User: The target is a RusA family crossover junction endodeoxyribonuclease from Paracoccaceae: MMFEVPGKPVPKARPRLGRNGSVYTPATTTAFEKTVARYAKAAGVKPASGPISLEIVSEFSIPKTWTKARKSNANGQPHMCRPDLDNLTKSVLDGLNGIAFADDAQVYCVTHRKIRSADCGPGRTIVRIIE

The starting design is a minibinder of 63 residues: GEDEEDDLLGIEDWPEVDEEVLKSVFRTAARASTEEDRLRLQREGFREIRRRMYARKKARLAA

The predicted pose of the binder on its target:
Amino acid sequence: MMFEVPGKPVPKARPRLGRNGSVYTPATTTAFEKTVARYAKAAGVKPASGPISLEIVSEFSIPKTWTKARKSNANGQPHMCRPDLDNLTKSVLDGLNGIAFADDAQVYCVTHRKIRSADCGPGRTIVRIIE
Amino acid sequence: GEDEEDDLLGIEDWPEVDEEVLKSVFRTAARASTEEDRLRLQREGFREIRRRMYARKKARLAA
């Protein structure tokens, strides 16, 4: 199963302490995880009963302020800036929890790349689920 | 254009897309014979959704 999740990739942020003493996750992290979940579900993803492997590509837009030559050279190349790859992986996994798997222990392999893309709009995430 | 869409739309807008619209995009893309064409059709569908989201949000804010 392979599907796209639209939108700028958002890393898992640590929960924050609110002014009222409540613990909360930033709204952008919550929105991204919901987008992962909803788009996986709409693509027909069902919880696997056994082990699964994931292949994830996070695509980031090329900054508009870069020179034409720099933009051209960046397309398809590694994204070497924040957010960190491990936090991007965590946000995707948290979004898939209860959608692609019931227990995150079922996930035994994850391959994740983050790249620049000239043709991703504000960004996108490509997910392949291998059973 | 897409710049104006980027300025008005945030990540918080994508979870609010109607479920039947999402299913329609994925159903259409599922007819493709290759993964490359499937992903391309998904992108085209999401670009159209983004365009409609922008128009609706802009109209709402103007009211």
């Amino acid at each position: 199963m392979m599907f796209e999740v639209p939108g700028k990739p958002v890393p898992k942020a640590r929960p924050r302490l609110g002014r009222n003493g409540s613990v909360y996750t930033p709204a952008t992290t919550t929105a991204f995880e919901k987008t992962v979940a909803r788009y996986a579900k709409a693509a027909g993803v069902k919880p696997a009963s056994g082990p699964i492997s994931l292949e994830i590509v996070s695509e980031f837009s090329i900054p508009k302020t870069w020179t034409k030559a720099r933009k051209s050279n960046a397309n398809g190349q590694p994204h070497m800036c924040r957010p960190d790859l491990d936090n991007l992986t965590k946000s995707v996994l948290d979004g898939l929890n209860g959608i692609a798997f019931a227990d995150d222990a079922q996930v035994y392999c994850v391959t994740h790349r983050k790249i620049r893309s000239a043709d991703c709009g504000p960004g996108r995430t490509i997910v392949r689920i291998i059973e | 254009g897409e710049d104006e869409e980027d300025d008005l739309l945030g990540i918080e807008d994508w979870p609010e897309v109607d479920e039947e619209v999402l299913k329609s995009v994925f159903r259409t893309a599922a007819r493709a014979s290759t993964e490359e064409d499937r992903l391309r059709l998904q992108r085209e569908g999401f670009r159209e959704i983004r365009r409609r989201m922008y128009a609706r949000k802009k109209a709402r804010l103007a009211a």

Where does it sit on the target?

Expert: It covers a target helix, from Thr28 to Ala43, and neighbouring strands that carry Met2, Glu4, Pro6, Arg124, Ile126 and Arg128. The binder's second and third helices lie mainly against that helix, its fourth meets the strands, and its first forms salt bridges with Lys64 in a target loop. All structures and effects on binding here are computed by a model, not measured.

User: Call the best design so far the template, and build each variant on it. What does Phe26→Pro + Arg38→Lys do to the binder?

Expert: It is predicted to bind far worse. Binder Phe26, in the third helix, rests against target Tyr39, Ala42 and Ala43, while binder Arg38 only grazes target Met2. The variant has no reliable pose. Proline probably removes packing and disturbs the helix, though the two replacements are not separated.

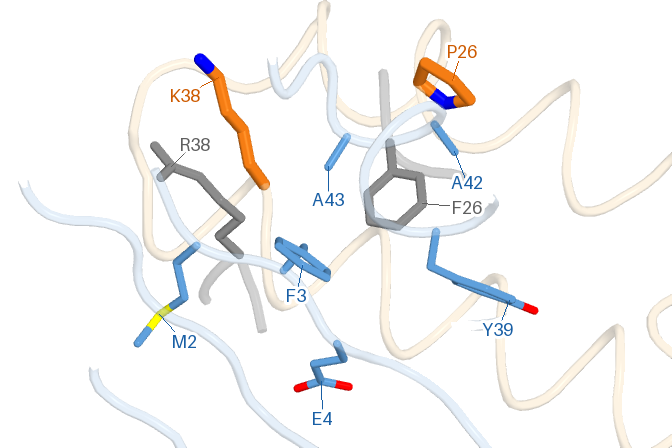
Phe26→Pro + Arg38→Lys near target Met2, Tyr39, Ala42 and Ala43, with old side chains gray, new ones orange and target residues blue. In every panel, a dashed line is a polar contact in that particular model; the description keeps to bonds found in a majority of the models.

User: What about Asp3→Glu + Phe26→Ile?

Expert: Computed binding goes down sharply, and the binder's placement becomes uncertain. Binder Asp3 forms a salt bridge with target Lys64, and glutamate keeps that charge. The likelier culprit is isoleucine, which is hydrophobic but lacks the ring's reach and flat face.

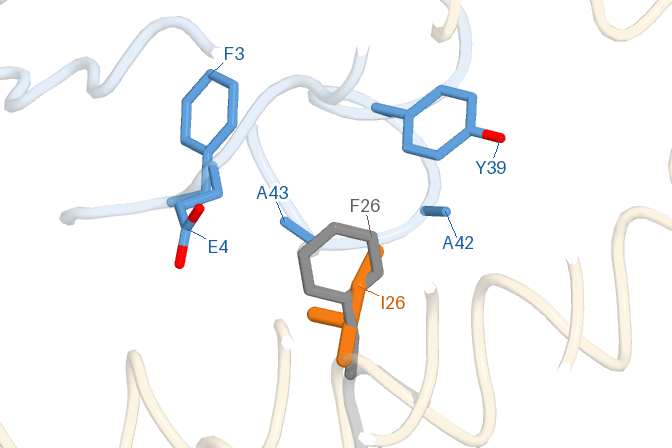
Phe26→Ile, overlaid on the template's pose, beside target Tyr39, Ala42 and Ala43.

User: And Glu35→Leu + Leu39→Ile, in the fourth helix?

Expert: This variant ranks lower, with no dependable pose. In the template, both residues touch target Met2, Glu35 also pairs with target Arg128, and Leu39 reaches target Ile126. Either the loss of polarity at 35 or the altered branching at 39 could be responsible.

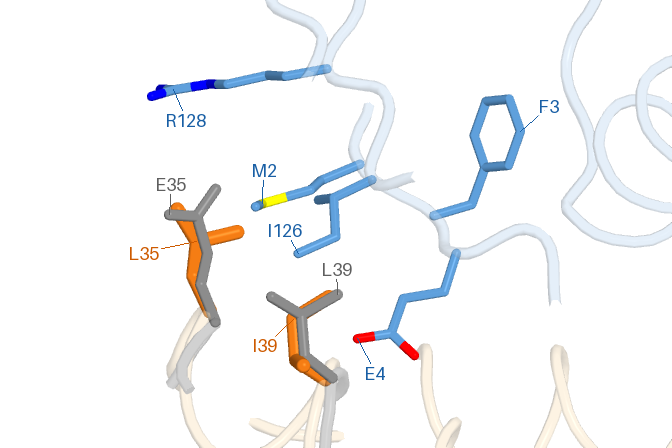
Glu35→Leu + Leu39→Ile with target Met2, Ile126 and Arg128.

User: How does Phe26→Tyr fare?

Expert: It is predicted to diminish binding. Tyrosine keeps the ring that meets target Tyr39, Ala42 and Ala43, but adds a hydroxyl that needs room and a hydrogen-bond partner. This template may not accommodate it, although the modelled complex is too uncertain to show why.

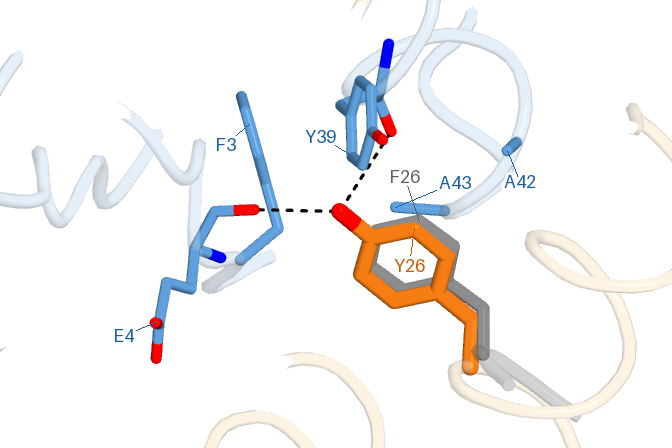
Phe26→Tyr among target Glu4, Tyr39, Ala42 and Ala43.

User: What happens with Asp18→Val + Phe46→Leu?

Expert: The pair ranks far lower and cannot be placed reliably. Binder Asp18, in a loop, only brushes target Arg38, whereas binder Phe46 spans target Glu4, Pro6 and Tyr39, where strand meets helix. Leucine may leave that junction underfilled, but the loop replacement could also contribute.

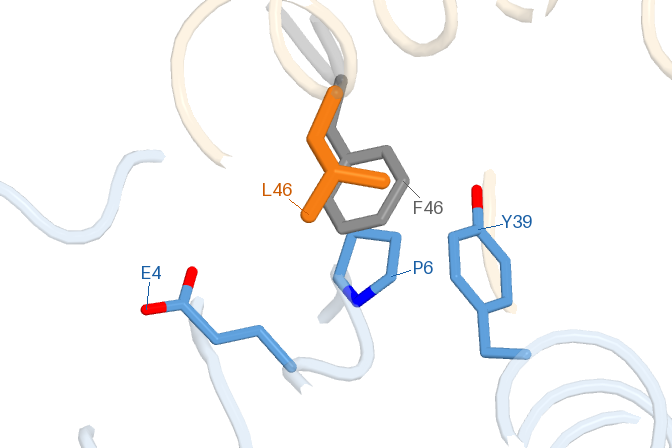
Phe46→Leu against target Glu4, Pro6 and Tyr39.

User: And Gln42→Asp?

Expert: Computed binding drops steeply. Binder Gln42 makes a hydrogen bond to the backbone of target Glu4. Aspartate is shorter, cannot donate a hydrogen bond from its charged side chain, and brings negative charge toward an acidic residue. Without a trustworthy pose, these remain possible explanations.

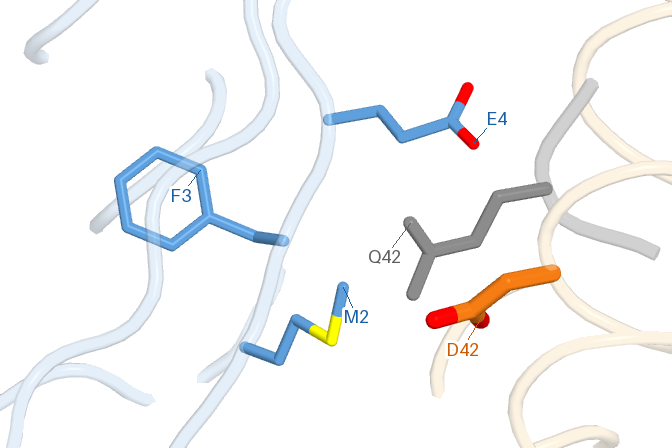
Gln42→Asp next to target Met2, Phe3 and Glu4.

User: What does Leu39→Lys do?

Expert: It is predicted to bind much worse, with no settled position on the target. Binder Leu39 covers the hydrophobic side chains of target Met2 and Ile126. Lysine would put a charge on that patch, not far from target Arg128, which probably suits it poorly.

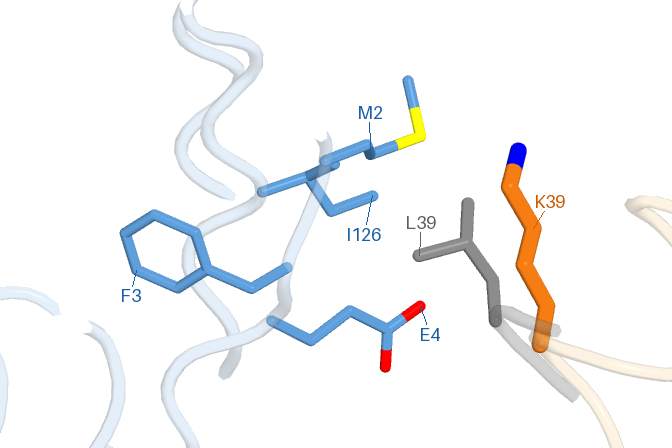
Leu39→Lys facing target Met2 and Ile126.

User: How about Glu35→Ile on its own?

Expert: Computed binding goes down, and the pose is unreliable. Isoleucine could in principle still touch target Met2, but it cannot pair with target Arg128. A polar side chain may suit this spot better, and branching close to the backbone is also less favourable in a helix.

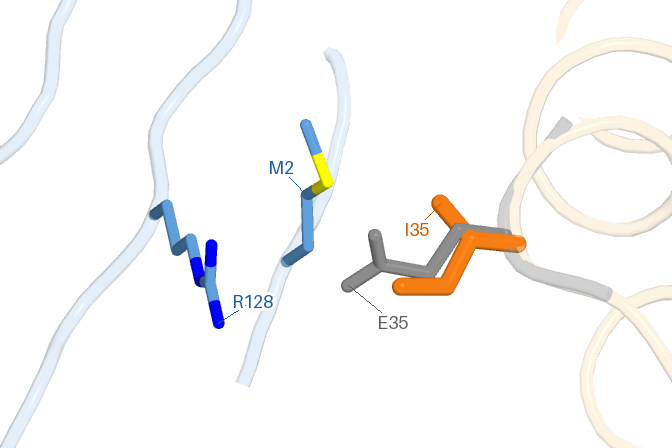
Glu35→Ile near target Met2 and Arg128.

User: And Val17→Lys + Arg38→Lys?

Expert: That variant ranks lower. Binder Val17 hydrogen-bonds to target Arg38 through its backbone, which lysine retains, and the binder's own Arg38 hardly meets the target. A new positive charge near the target arginine might be unwelcome, but there is no clear pose to confirm it, and neither replacement is isolated.

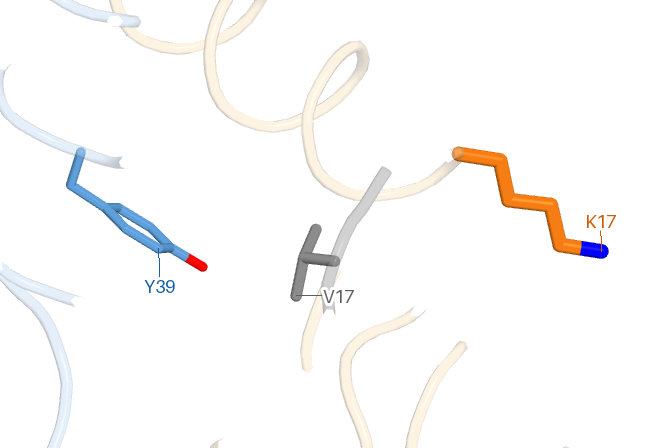
Val17→Lys, superimposed on the template's pose, with target Tyr39.

User: What comes of Asp18→Glu + Phe26→Leu?

Expert: It is predicted to diminish binding greatly, leaving the placement in doubt. The replacement at binder position 18 conserves the charge of a marginal contact. Suspicion therefore falls on leucine, which offers target Tyr39, Ala42 and Ala43 less surface than an aromatic ring does.

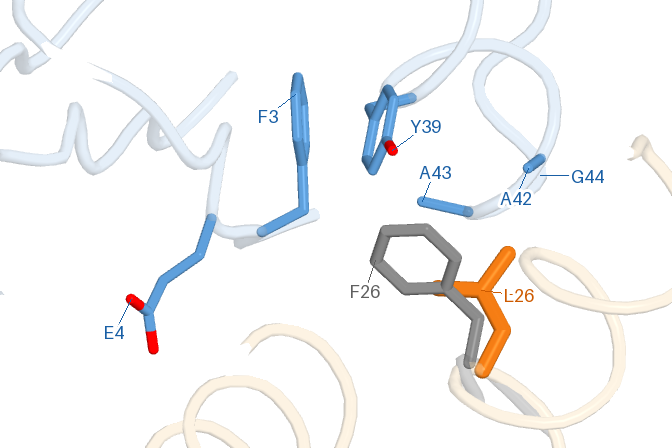
Phe26→Leu, laid onto the template's pose, by target Tyr39, Ala42 and Ala43.

User: And Leu22→Glu + Phe26→Asp?

Expert: This one ranks far lower, again without a credible pose. Binder Leu22 and Phe26 together cover target Tyr39 and Ala42. Two carboxylates would have to shed water to lie on that largely nonpolar surface, a plausible cost whose division between them is unknown.

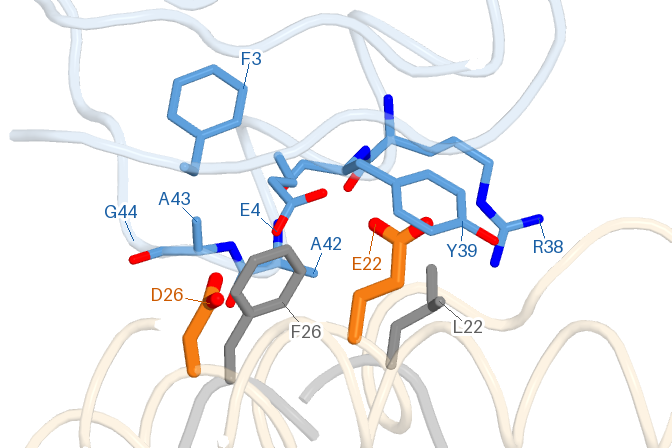
Leu22→Glu + Phe26→Asp, overlaid on the template's pose, with target Arg38, Tyr39, Ala42 and Ala43.

User: What does Glu35→Asn give?

Expert: Computed binding is essentially unchanged, so the starting design remains the template. Asparagine keeps the contact with target Met2 and loses the salt bridge to target Arg128, while binder Arg47 gains one with target Asp119. The original bridge thus seems dispensable, though the new one may compensate. Set beside the leucine and isoleucine variants, this suggests that polarity matters more than charge at 35.

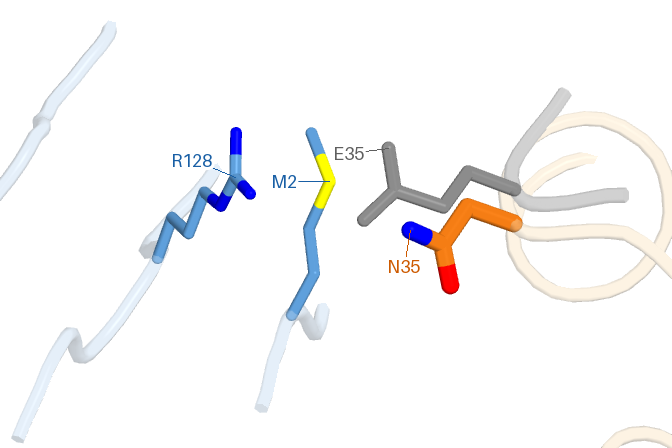
Glu35→Asn beside target Met2 and Arg128.

User: How does Phe46→Arg do?

Expert: It is predicted to bind far worse, and no reliable arrangement emerges. Arginine might seem a partner for target Glu4, but the phenylalanine ring also lies against target Pro6 and Tyr39. Together with the variant carrying leucine here, this points to a need for broad, nonpolar packing.

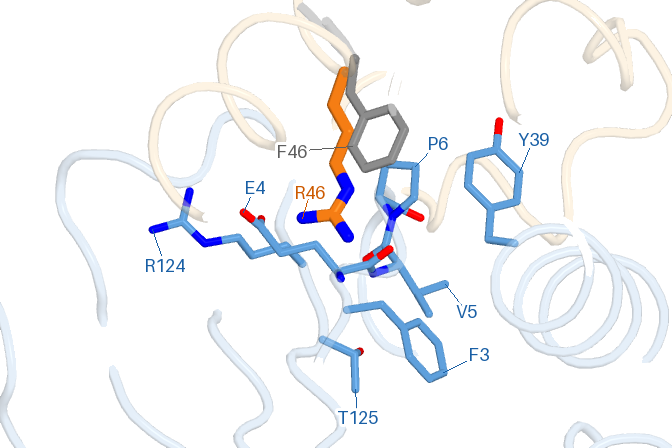
Phe46→Arg, superimposed on the template's pose, among target Glu4, Pro6, Tyr39 and Arg124.

User: And Ile11→Met + Gln42→Glu?

Expert: Computed binding falls a long way, with the pose unresolved. Binder Ile11, in the second helix, nestles against target Gly7, Thr28, Ala31 and Phe32, where flexible methionine may fit less well. Glutamate at 42 keeps glutamine's length but, like aspartate, trades a hydrogen-bond donor for a negative charge near target Glu4. Either replacement could account for the loss.

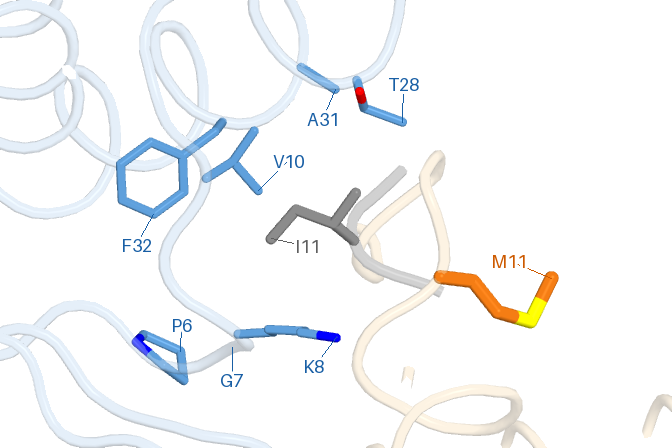
Ile11→Met with target Gly7, Thr28, Ala31 and Phe32.

User: What about Arg43→Ser + Ala55→Glu?

Expert: This pair is predicted to boost binding greatly, and both replacements enter the template. Binder Arg43, in the fourth helix, forms a salt bridge with target Glu4 but also sits close to the like charge of target Arg124. Serine only skims those two residues, and binder Trp14 gains packing against target Tyr39.

Relief of repulsion or crowding plausibly outweighs the lost salt bridge. Position 55 has no stable target contact before or after, which makes serine the likelier cause, but no variant separates the two.

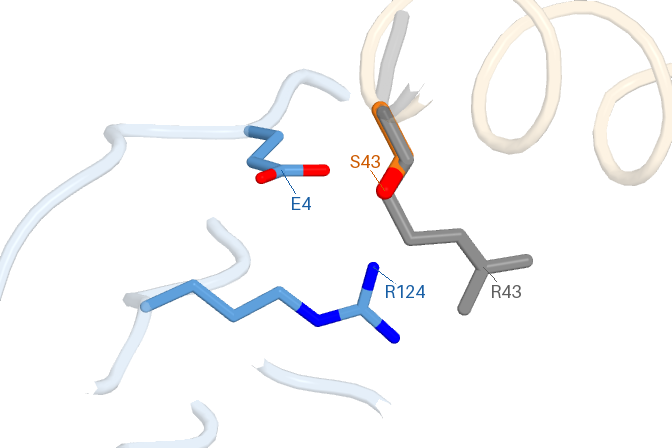
Arg43→Ser opposite target Glu4 and Arg124.

User: On that template, what does Phe26→Leu do?

Expert: It ranks far lower. Leucine keeps the contact with target Ala42 but loses Tyr39 and Ala43. Binder Trp14 also loses its packing and backbone hydrogen bond with target Tyr39, and binder Gln42 loses contact with target Phe3. A new salt bridge between binder Glu19 and target Arg38 does not make up the difference. The ring appears to support its neighbours' contacts as well as its own.

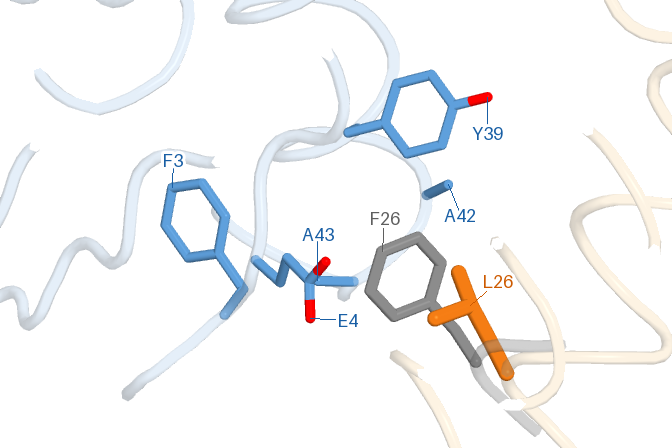
Phe26→Leu near target Phe3, Tyr39, Ala42 and Ala43.

User: And Ser43→Pro?

Expert: Computed binding goes down heavily, and the binder has no dependable placement. Serine's faint contacts with target Glu4 and Arg124 hardly explain such a loss. More likely, proline, which lacks a backbone amide hydrogen, distorts the helix that presents binder Leu39, Gln42 and Phe46.

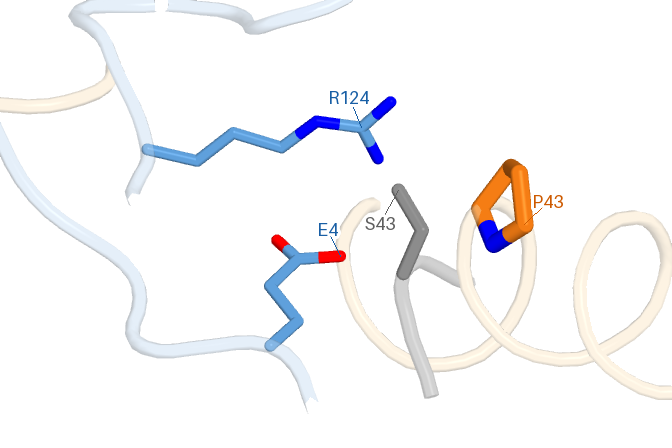
Ser43→Pro, laid onto the template's pose, with target Glu4 and Arg124.

User: What does Phe26→Tyr do on this template?

Expert: It is predicted to bind better, and the replacement is kept. The ring still meets target Tyr39, Ala42 and Ala43, and the hydroxyl adds a hydrogen bond to the backbone of target Glu4. Binder Lys23 regains its starting contact with target Ala42, while binder Gln42 gives up packing against target Phe3.

The same replacement ranks lower on the starting design, so its effect depends on Arg43→Ser + Ala55→Glu. Perhaps removing the long arginine beside target Glu4 lets the binder settle where the hydroxyl can find its partner.

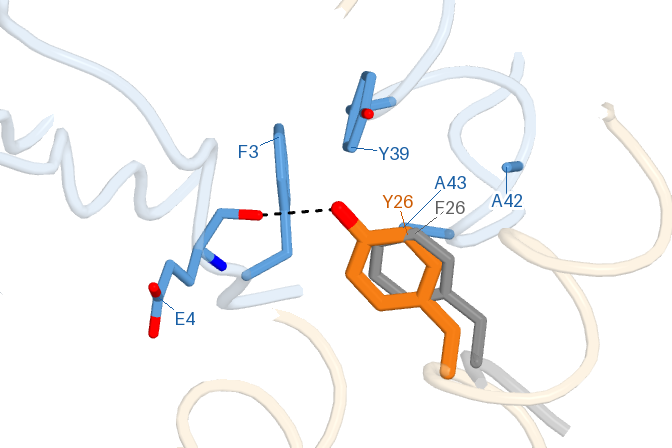
Phe26→Tyr with target Glu4, Tyr39, Ala42 and Ala43.

User: Which design ranks highest overall?

Expert: The one carrying Phe26→Tyr + Arg43→Ser + Ala55→Glu, which is predicted to bind far better than the start and has a confidently modelled interface.

Its sequence is: GEDEEDDLLGIEDWPEVDEEVLKSVYRTAARASTEEDRLRLQSEGFREIRRRMYERKKARLAA

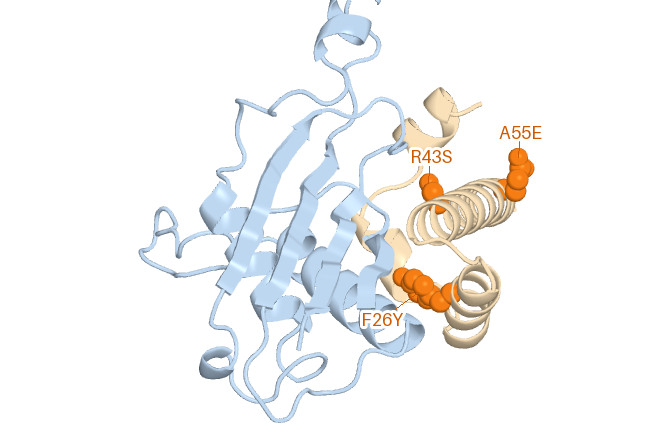
The whole final complex, with the target pale blue, the binder pale orange and side chains that differ from the start as orange spheres.

User: So what does this target want from a binder?

Expert: The predictions favor aromatic rings at binder positions 26 and 46, both against target Tyr39. Phenylalanine suits 46, and tyrosine does best at 26 once Ser43 and Glu55 are present. Along the target strands, they favor leucine at 39 over target Met2 and Ile126, a neutral glutamine at 42 for the backbone of target Glu4, and probably a small, uncharged residue at 43 near target Arg124. Position 35 accepts glutamate or asparagine. Binder Ile11, Trp14, Pro15 and Leu22 supply nonpolar packing along the target helix, though none is tested alone.

The predictions argue against nonaromatic residues at 26 or 46, lysine at 39, acids at 42, aliphatic side chains at 35, and new prolines within the contacting helices. They also suggest avoiding a salt bridge to target Glu4 if it brings a positive charge up against target Arg124.